# Fitting a minibinder to a helix and its flanking loops

A lone arginine sits between two pairs of glycines, in a loop just beyond a short, mostly hydrophobic helix. It marks our site on a pentapeptide repeat-containing protein from an Anaerolineae bacterium, the target for a 93-residue minibinder.

Target sequence: MTGVTIFAYSDVLHLVNAAVGGRGGYNFSGKNLSGANLSLTNLIQADFRQANLTGAFLSGADLSFANFSWANLSEANLVRTNLRMAYLRYAYLSGADLFRANLTMADLRNADLTEAYLDEVNLRAAKYNHATKWPEDFDFRRSYAIYVD

Starting binder: DNLTLEELKFLLKQGILELVGEFSGKLEKVQAKVKDDPEKAEKFNKIIKEMKEKFVEILKEIPPKFSEEINEMYLKKFKELFEETLEKAKKLQ

Structure prediction before any mutation:
Amino acid sequence: MTGVTIFAYSDVLHLVNAAVGGRGGYNFSGKNLSGANLSLTNLIQADFRQANLTGAFLSGADLSFANFSWANLSEANLVRTNLRMAYLRYAYLSGADLFRANLTMADLRNADLTEAYLDEVNLRAAKYNHATKWPEDFDFRRSYAIYVD
Amino acid sequence: DNLTLEELKFLLKQGILELVGEFSGKLEKVQAKVKDDPEKAEKFNKIIKEMKEKFVEILKEIPPKFSEEINEMYLKKFKELFEETLEKAKKLQ
Repeated sequence: MTGVTIFAYSDVLHLVNAAVGGRGGYNFSGKNLSGANLSLTNLIQADFRQANLTGAFLSGADLSFANFSWANLSEANLVRTNLRMAYLRYAYLSGADLFRANLTMADLRNADLTEAYLDEVNLRAAKYNHATKWPEDFDFRRSYAIYVD
Repeated sequence: DNLTLEELKFLLKQGILELVGEFSGKLEKVQAKVKDDPEKAEKFNKIIKEMKEKFVEILKEIPPKFSEEINEMYLKKFKELFEETLEKAKKLQ
């Protein structure tokens, strides 16, 4: 027999939301969120412009339409994140773990993805330009991303 | 650097959820070690029930205004509750 669950996630989330409140569409622009645990959160359209997210835990988060322009995501855990249509222009993603992330239609122009882990990433229709830095061993030409000058 | 009210609420919620996840994992390991002894399993369940009641009590104490200092105070209260619970549970092993 499996053990009795200590906390059911949905029960805790309900209790915490009722006690604390809050809404989506958060504005974190310019904030220091290094090492923050934002895993499995709804961050649709969140504003992270110029935020420090170095080493943050974002796995499984819904970051669709989020704005990461000039954000520092170096070494962040973005495993299985939804980054569809996210704005990542000039973002620092060096060493970030993007395993199985969804970057469809994301804007990666001028982004720094050096040493990022892009295995099984979905880059279909993502935008990149001459200034986008890709990991050395990643064949971005087979990714279905779109070059935009 | 200054966090808004909505950002403070979000970060407090995420901090609480992180602690719950961490300590639930640790408590499940203790539960696995006592599950085959009905007396110890019953004592374990009582410890968990008391923890959940205190968890709700701490949530009710959270004021409708937030700051980094208030957030840190409540995160410390939750962490201490979970640490105390884990120590009690480990004594059953």

The structures and binding effects here are model predictions, and experiments might show something different. Each trial makes one or more substitutions in the baseline, meaning the best binder so far. The starting design has no reliably predicted position on the target.

## A binder loop and the first helix

Q: In trial 1, K35S shortens a binder loop lysine whose contacts are unknown. Is that favourable or unfavourable for binding?

A: Neither; it looks neutral in the prediction. The binder still cannot be placed with confidence, and K35 stays.

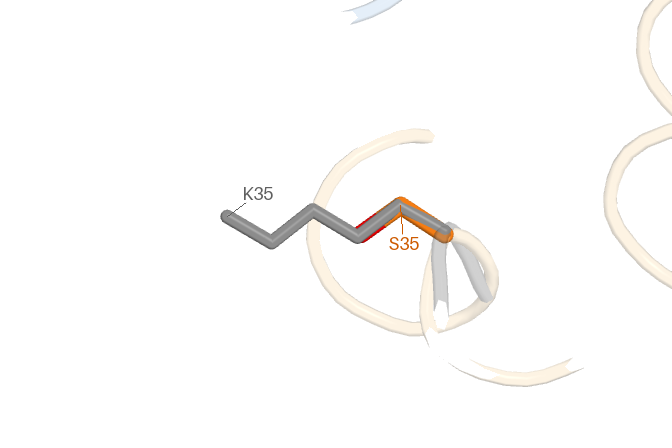
K35S, with the old binder overlaid on the new pose, the old side chain gray and the new orange; target residues, otherwise blue, are too distant to appear. These views use one predicted model apiece and draw its polar contacts as dashes; a bond that most other predictions lack is treated as absent in the text.

Q: Trial 2 makes F10M in the binder's first helix, where the phenylalanine has no assignable contacts. Is binding gained or reduced?

A: Gained, by prediction, and F10M enters the baseline. The binder now has a defined position, with M10 against target G24 and G25. Glycines leave their backbone exposed, and flexible methionine may follow that surface better than a rigid ring.

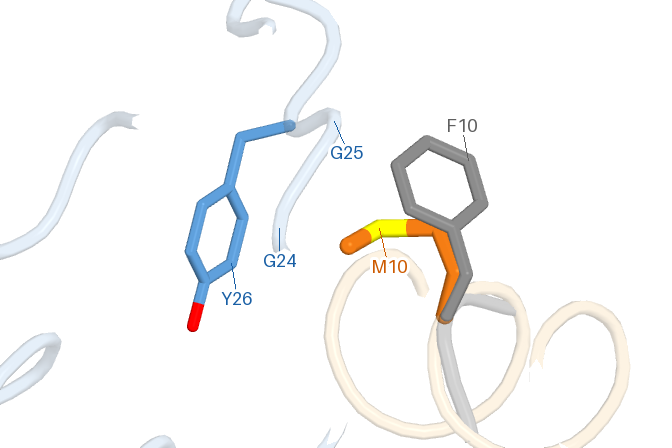
F10M by target G24, G25 and Y26, with the old binder overlaid on the new pose.

## Across the binder's first and second helices

Q: Trial 3 pairs L11K with V56K. Binder L11 has no consistent target partner, while V56, on the second helix, touches target L15. Does the pair make a weaker binder?

A: No, a stronger one is predicted, and both are kept. K56 still meets target L15, plausibly through the hydrocarbon part of lysine. Charged tips may suit exposed positions, but neither substitution can be credited alone.

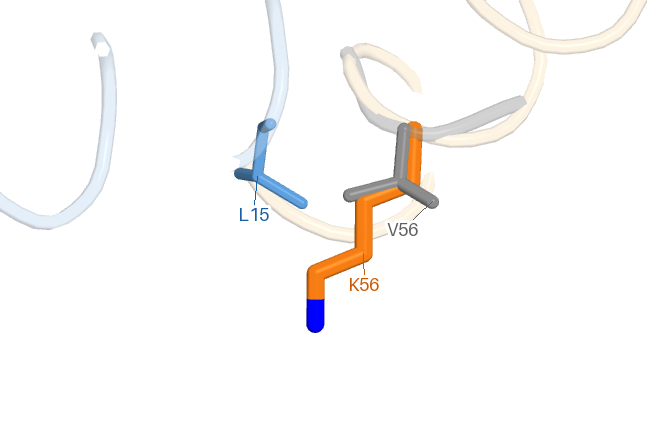
V56K beside target L15.

Q: Binder N45 rests against target V4. If N45M goes in for trial 4, is the complex more or less stable?

A: About equally stable, as modelled, so N45 remains. Methionine finds no lasting contact, suggesting that touching V4 from here matters little.

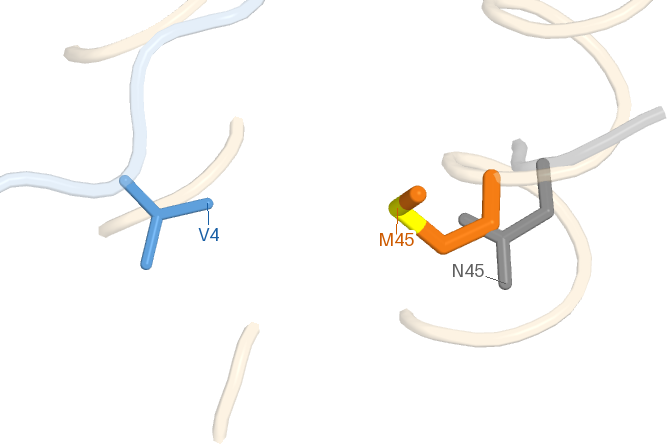
N45M with target V4.

Q: Trial 5 is L17I, at a binder leucine touching target Y9, Y26 and F28. Is it worth it?

A: Probably, yes. A gain in binding is predicted, and I17 joins the baseline. It keeps target Y26 and F28 and trades Y9 for L13. Isoleucine branches closer to the backbone, which may fit this hydrophobic patch better.

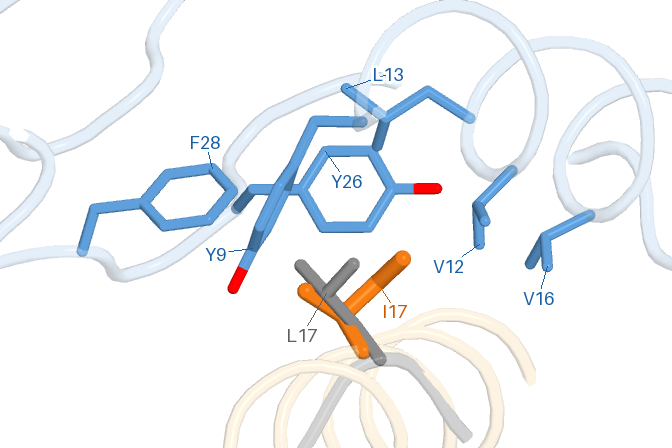
L17I among target Y9, L13, Y26 and F28.

Q: Trial 6, L27F, enlarges a binder residue lying against target I6. Favourable or unfavourable?

A: Neither; predicted binding is about the same, and L27 stays. The ring still touches I6, but binder K52 and F55 lose contact with target F7, perhaps offsetting any benefit of extra bulk.

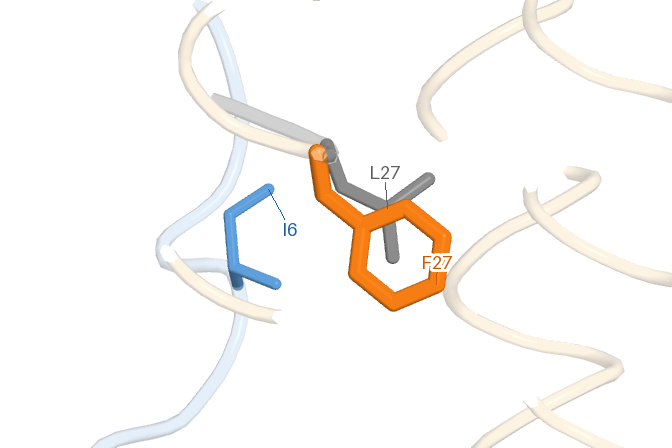
L27F next to target I6.

Q: Binder L59 sits on L15 and A19 of the target helix. Is binding gained or reduced with L59H in trial 7?

A: Greatly reduced, the model predicts, so the baseline keeps L59. No convincing bound arrangement remains. Polar histidine is probably a poor match for two side chains that offer no hydrogen bonds.

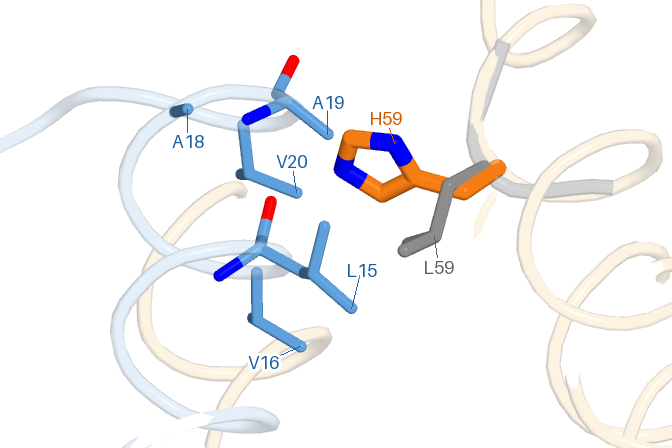
L59H overlaid on the earlier pose, near target L15, V16 and A19.

## Around the glycine-rich loop and the edges of the site

Q: Trial 8 combines K13L and L27M. Binder K13 touches target V16, V20 and Y26, and hydrogen-bonds to N17 and the backbone of G21 and R23. Binder L27 meets target I6. Do these substitutions weaken binding?

A: Yes, it is predicted to be far weaker, and both are dropped. The binder's placement becomes uncertain. Leucine cannot make lysine's side-chain hydrogen bonds, a plausible cause, though L27M may contribute.

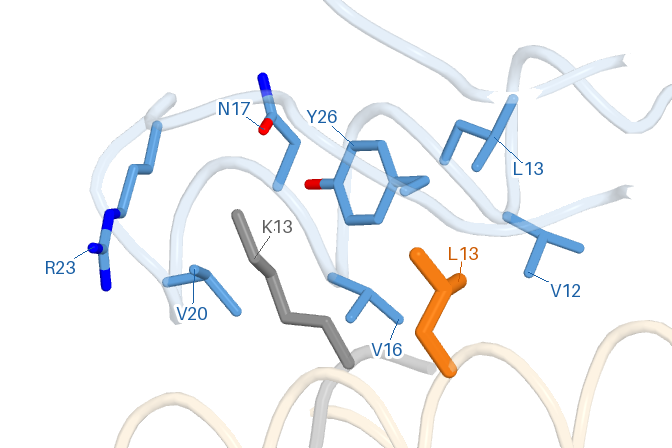
K13L with target V16, N17, V20, R23 and Y26.

Q: Trial 9 reverses the charge of that same loop-contacting lysine with K13E. Is the complex more or less stable?

A: Less stable in the prediction, so K13 stays. E13 retains the packing and hydrogen-bonds to target N17, Y26 and the backbone of G21 and G22. Binder E6 swaps its backbone bond to target R23 for a salt bridge, while binder M10 loses target G25 and gains G22. The loop may prefer lysine, which can donate hydrogen bonds to backbone carbonyls.

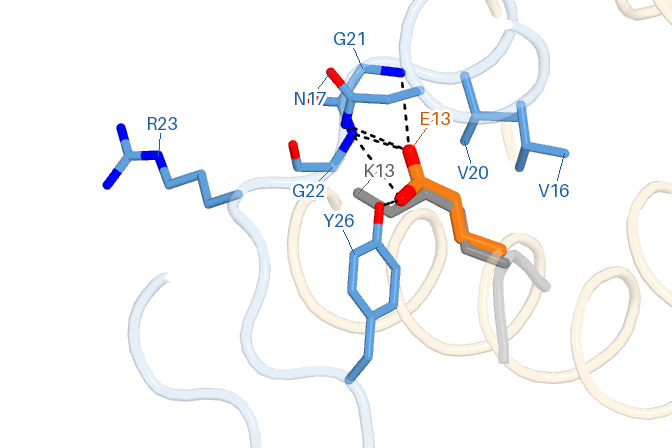
K13E with target N17, G21, G22, R23 and Y26.

Q: Trial 10 brings N45I and M51I, at binder positions touching target V4 and F7 respectively. Are they worth making?

A: Not for binding; little change is expected, and neither is kept. Both contacts persist, and binder Q31 gains one with target G3. This edge appears tolerant.

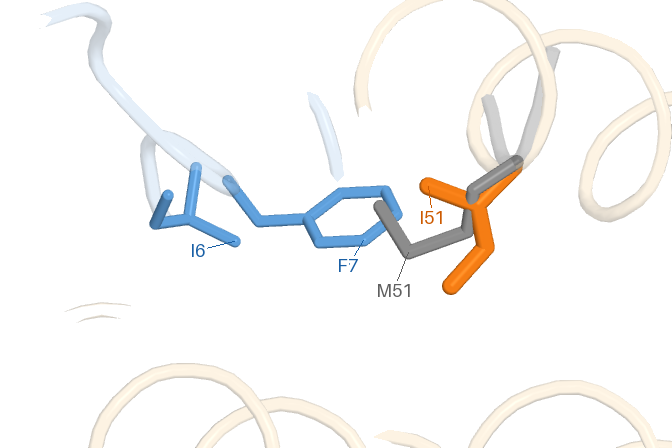
M51I beside target I6 and F7.

Q: Trial 11 couples K13E, at the lysine holding the target loop, with Q31I. Binder Q31 hydrogen-bonds to the backbone of target V4. Is the combination favourable or unfavourable?

A: Strongly unfavourable for predicted binding, and the baseline stands. The binder shifts, and I31 touches V4 without the hydrogen bond. Binder E13 and E6 form salt bridges with target R23 but have no bonds to the loop backbone, and binder K9 ends up near that arginine's like charge. The new bridges apparently cannot make up for the disruption.

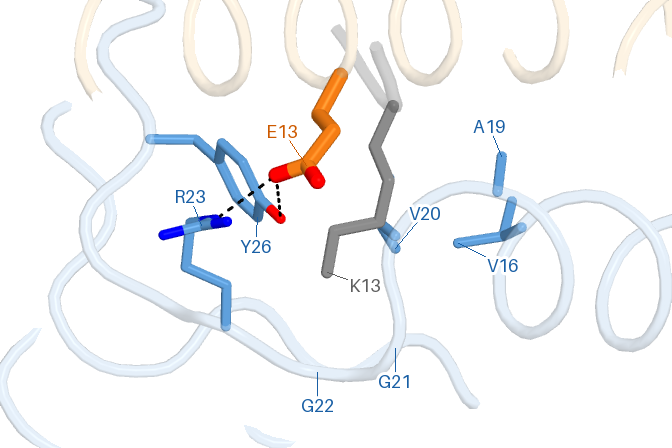
K13E in the double substitution, near target V20, R23 and Y26.

Q: Binder K9 leans on target V20. Is binding gained or reduced with K9E in trial 12?

A: Sharply reduced, as computed, so K9 stays. E9 still touches V20, but binder E6 loses its bond to the target R23 backbone, and binder M10 loses target G24. The charge reversal may disturb how its neighbours meet the loop.

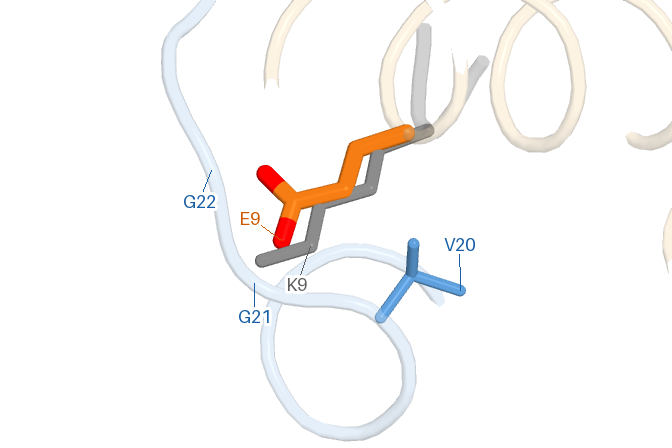
K9E near target V20, G21 and G22.

Q: Trial 13, E18L, replaces a binder glutamate with no regular target contact. Does it make a weaker binder?

A: Yes, much weaker by prediction, with no dependable docking position. E18 is retained. The contacts do not explain this result.

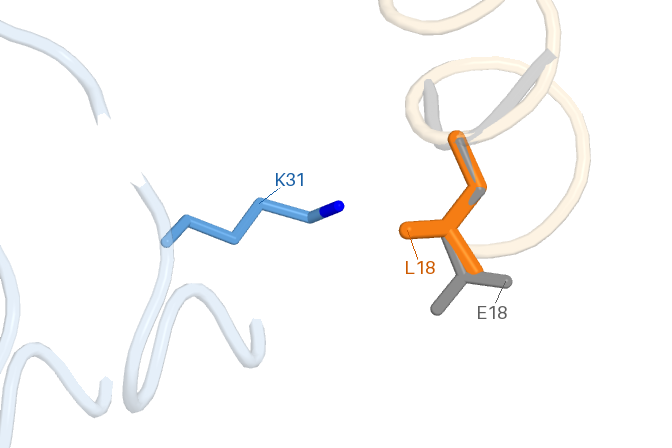
E18L overlaid on the earlier pose, with target K31.

## The aromatic stretch leading into the target helix

Q: Binder V20 touches target F7 and V12. With V20F in trial 14, is the complex more or less stable?

A: Far more stable, the model predicts, and F20 enters the baseline. The ring keeps both partners and reaches target A8 and Y9, while binder F55 gains target V16. Fuller hydrophobic packing seems to outweigh the losses: binder M10 and L12 leave target G24 and V20 respectively, and binder K13 loses its bond to target N17.

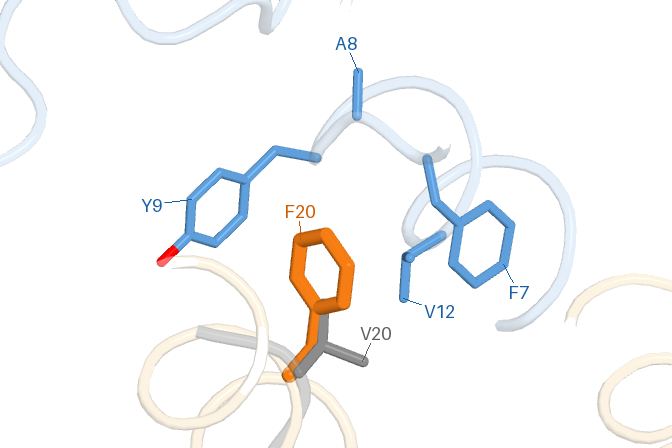
V20F with target F7, A8, Y9 and V12.

Q: Trial 15, F20L, puts leucine in place of the ring spanning target F7, A8, Y9 and V12. Worth it?

A: Probably not; binding is predicted to fall steeply, so F20 stays. Leucine reaches only F7 and V12, as valine did. Binder L12 and K13 recover their lost contacts, which suggests that the ring's reach matters more than those do.

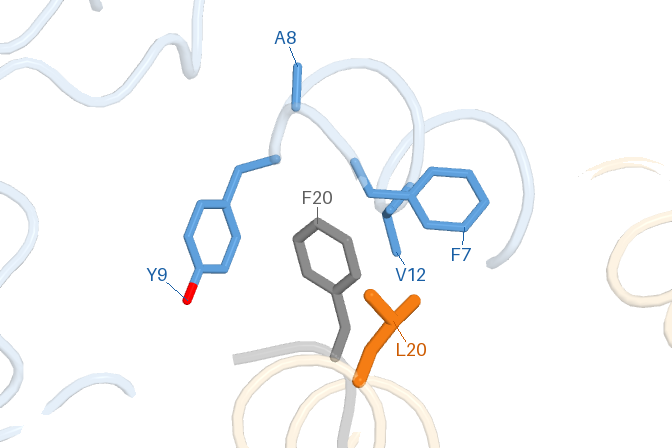
F20L with target F7, A8, Y9 and V12.

Q: Binder K52 lies against target F7. Is K52R, in trial 16, favourable or unfavourable?

A: Neither; it is modelled as neutral, and K52 remains. Arginine keeps the contact, and either long, positive side chain seems adequate.

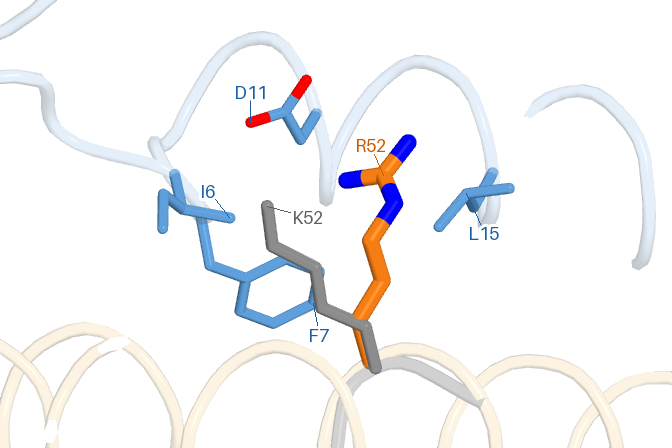
K52R near target I6, F7, D11 and L15.

## Beside target Y26 and N27

Q: Trial 17 is K13W. Binder K13 still touches target V16, V20 and Y26 and bonds to the backbone of G21 and R23. Does tryptophan weaken binding?

A: Yes, severely in the prediction, and K13 stays. The binder no longer settles into a clear position. The bulky ring probably cannot reproduce lysine's slender reach to the loop backbone.

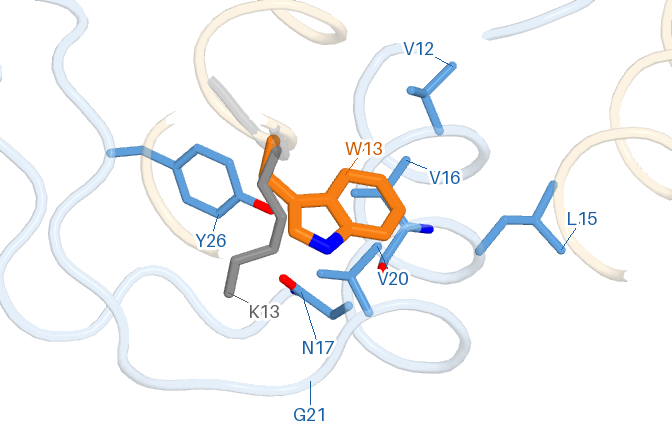
K13W overlaid on the earlier pose, near target V16, V20, G21 and Y26.

Q: Binder Q14 touches target N27 and hydrogen-bonds to its backbone. Is binding gained or reduced with Q14F in trial 18?

A: Heavily reduced, as predicted, and Q14 is kept. The variant cannot be reliably placed. Phenylalanine cannot make that hydrogen bond and may also crowd the loop.

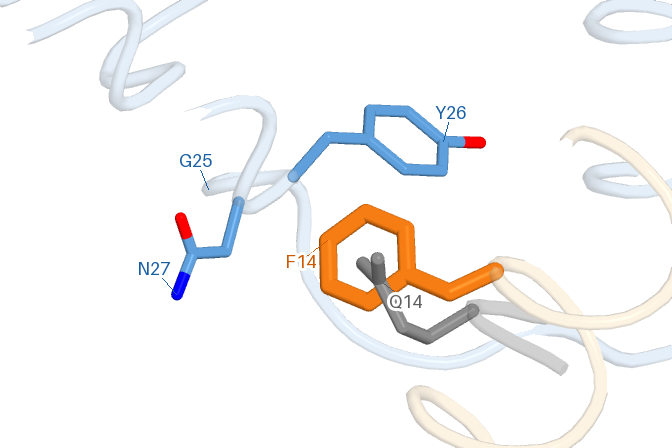
Q14F near target G25, Y26 and N27.

## The whole interface

The best design carries F10M, L11K, L17I, V20F and V56K. It is predicted to bind far better than the start, with a confidently modelled interface.

Final binder: DNLTLEELKMKLKQGIIELFGEFSGKLEKVQAKVKDDPEKAEKFNKIIKEMKEKFKEILKEIPPKFSEEINEMYLKKFKELFEETLEKAKKLQ

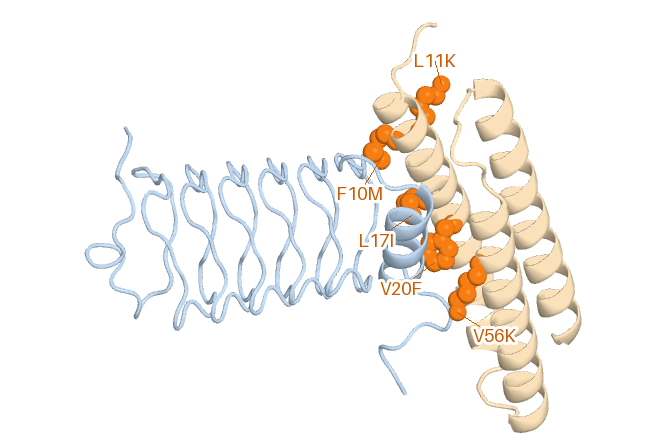
The final complex, with the target pale blue, the binder pale orange and side chains that differ from the start shown as orange spheres.

Along the target helix and its neighbouring aromatics, the predictions favour well-fitted hydrophobic side chains. Binder position 20 does best with phenylalanine, spanning target F7, A8, Y9 and V12. Position 17 prefers isoleucine to leucine, and in the final complex it meets target Y9, V12, L13, Y26 and F28. Binder F55, K56 and L59 cover target L15, while binder I16 and F66 touch target V16 and V20 respectively.

At the glycine-rich loop, the predictions favour flexible side chains and hydrogen bonds to the target backbone. That means methionine at binder position 10, lysine at 9 and 13, and glutamine at 14, with binder E6 also bonding to the backbone.

They argue against glutamate at binder positions 9 or 13, despite the nearby target arginine, and against tryptophan at 13, phenylalanine at 14, histidine at 59 or a smaller residue at 20. They also favour keeping binder E18 over leucine, even though it has no steady partner on the target.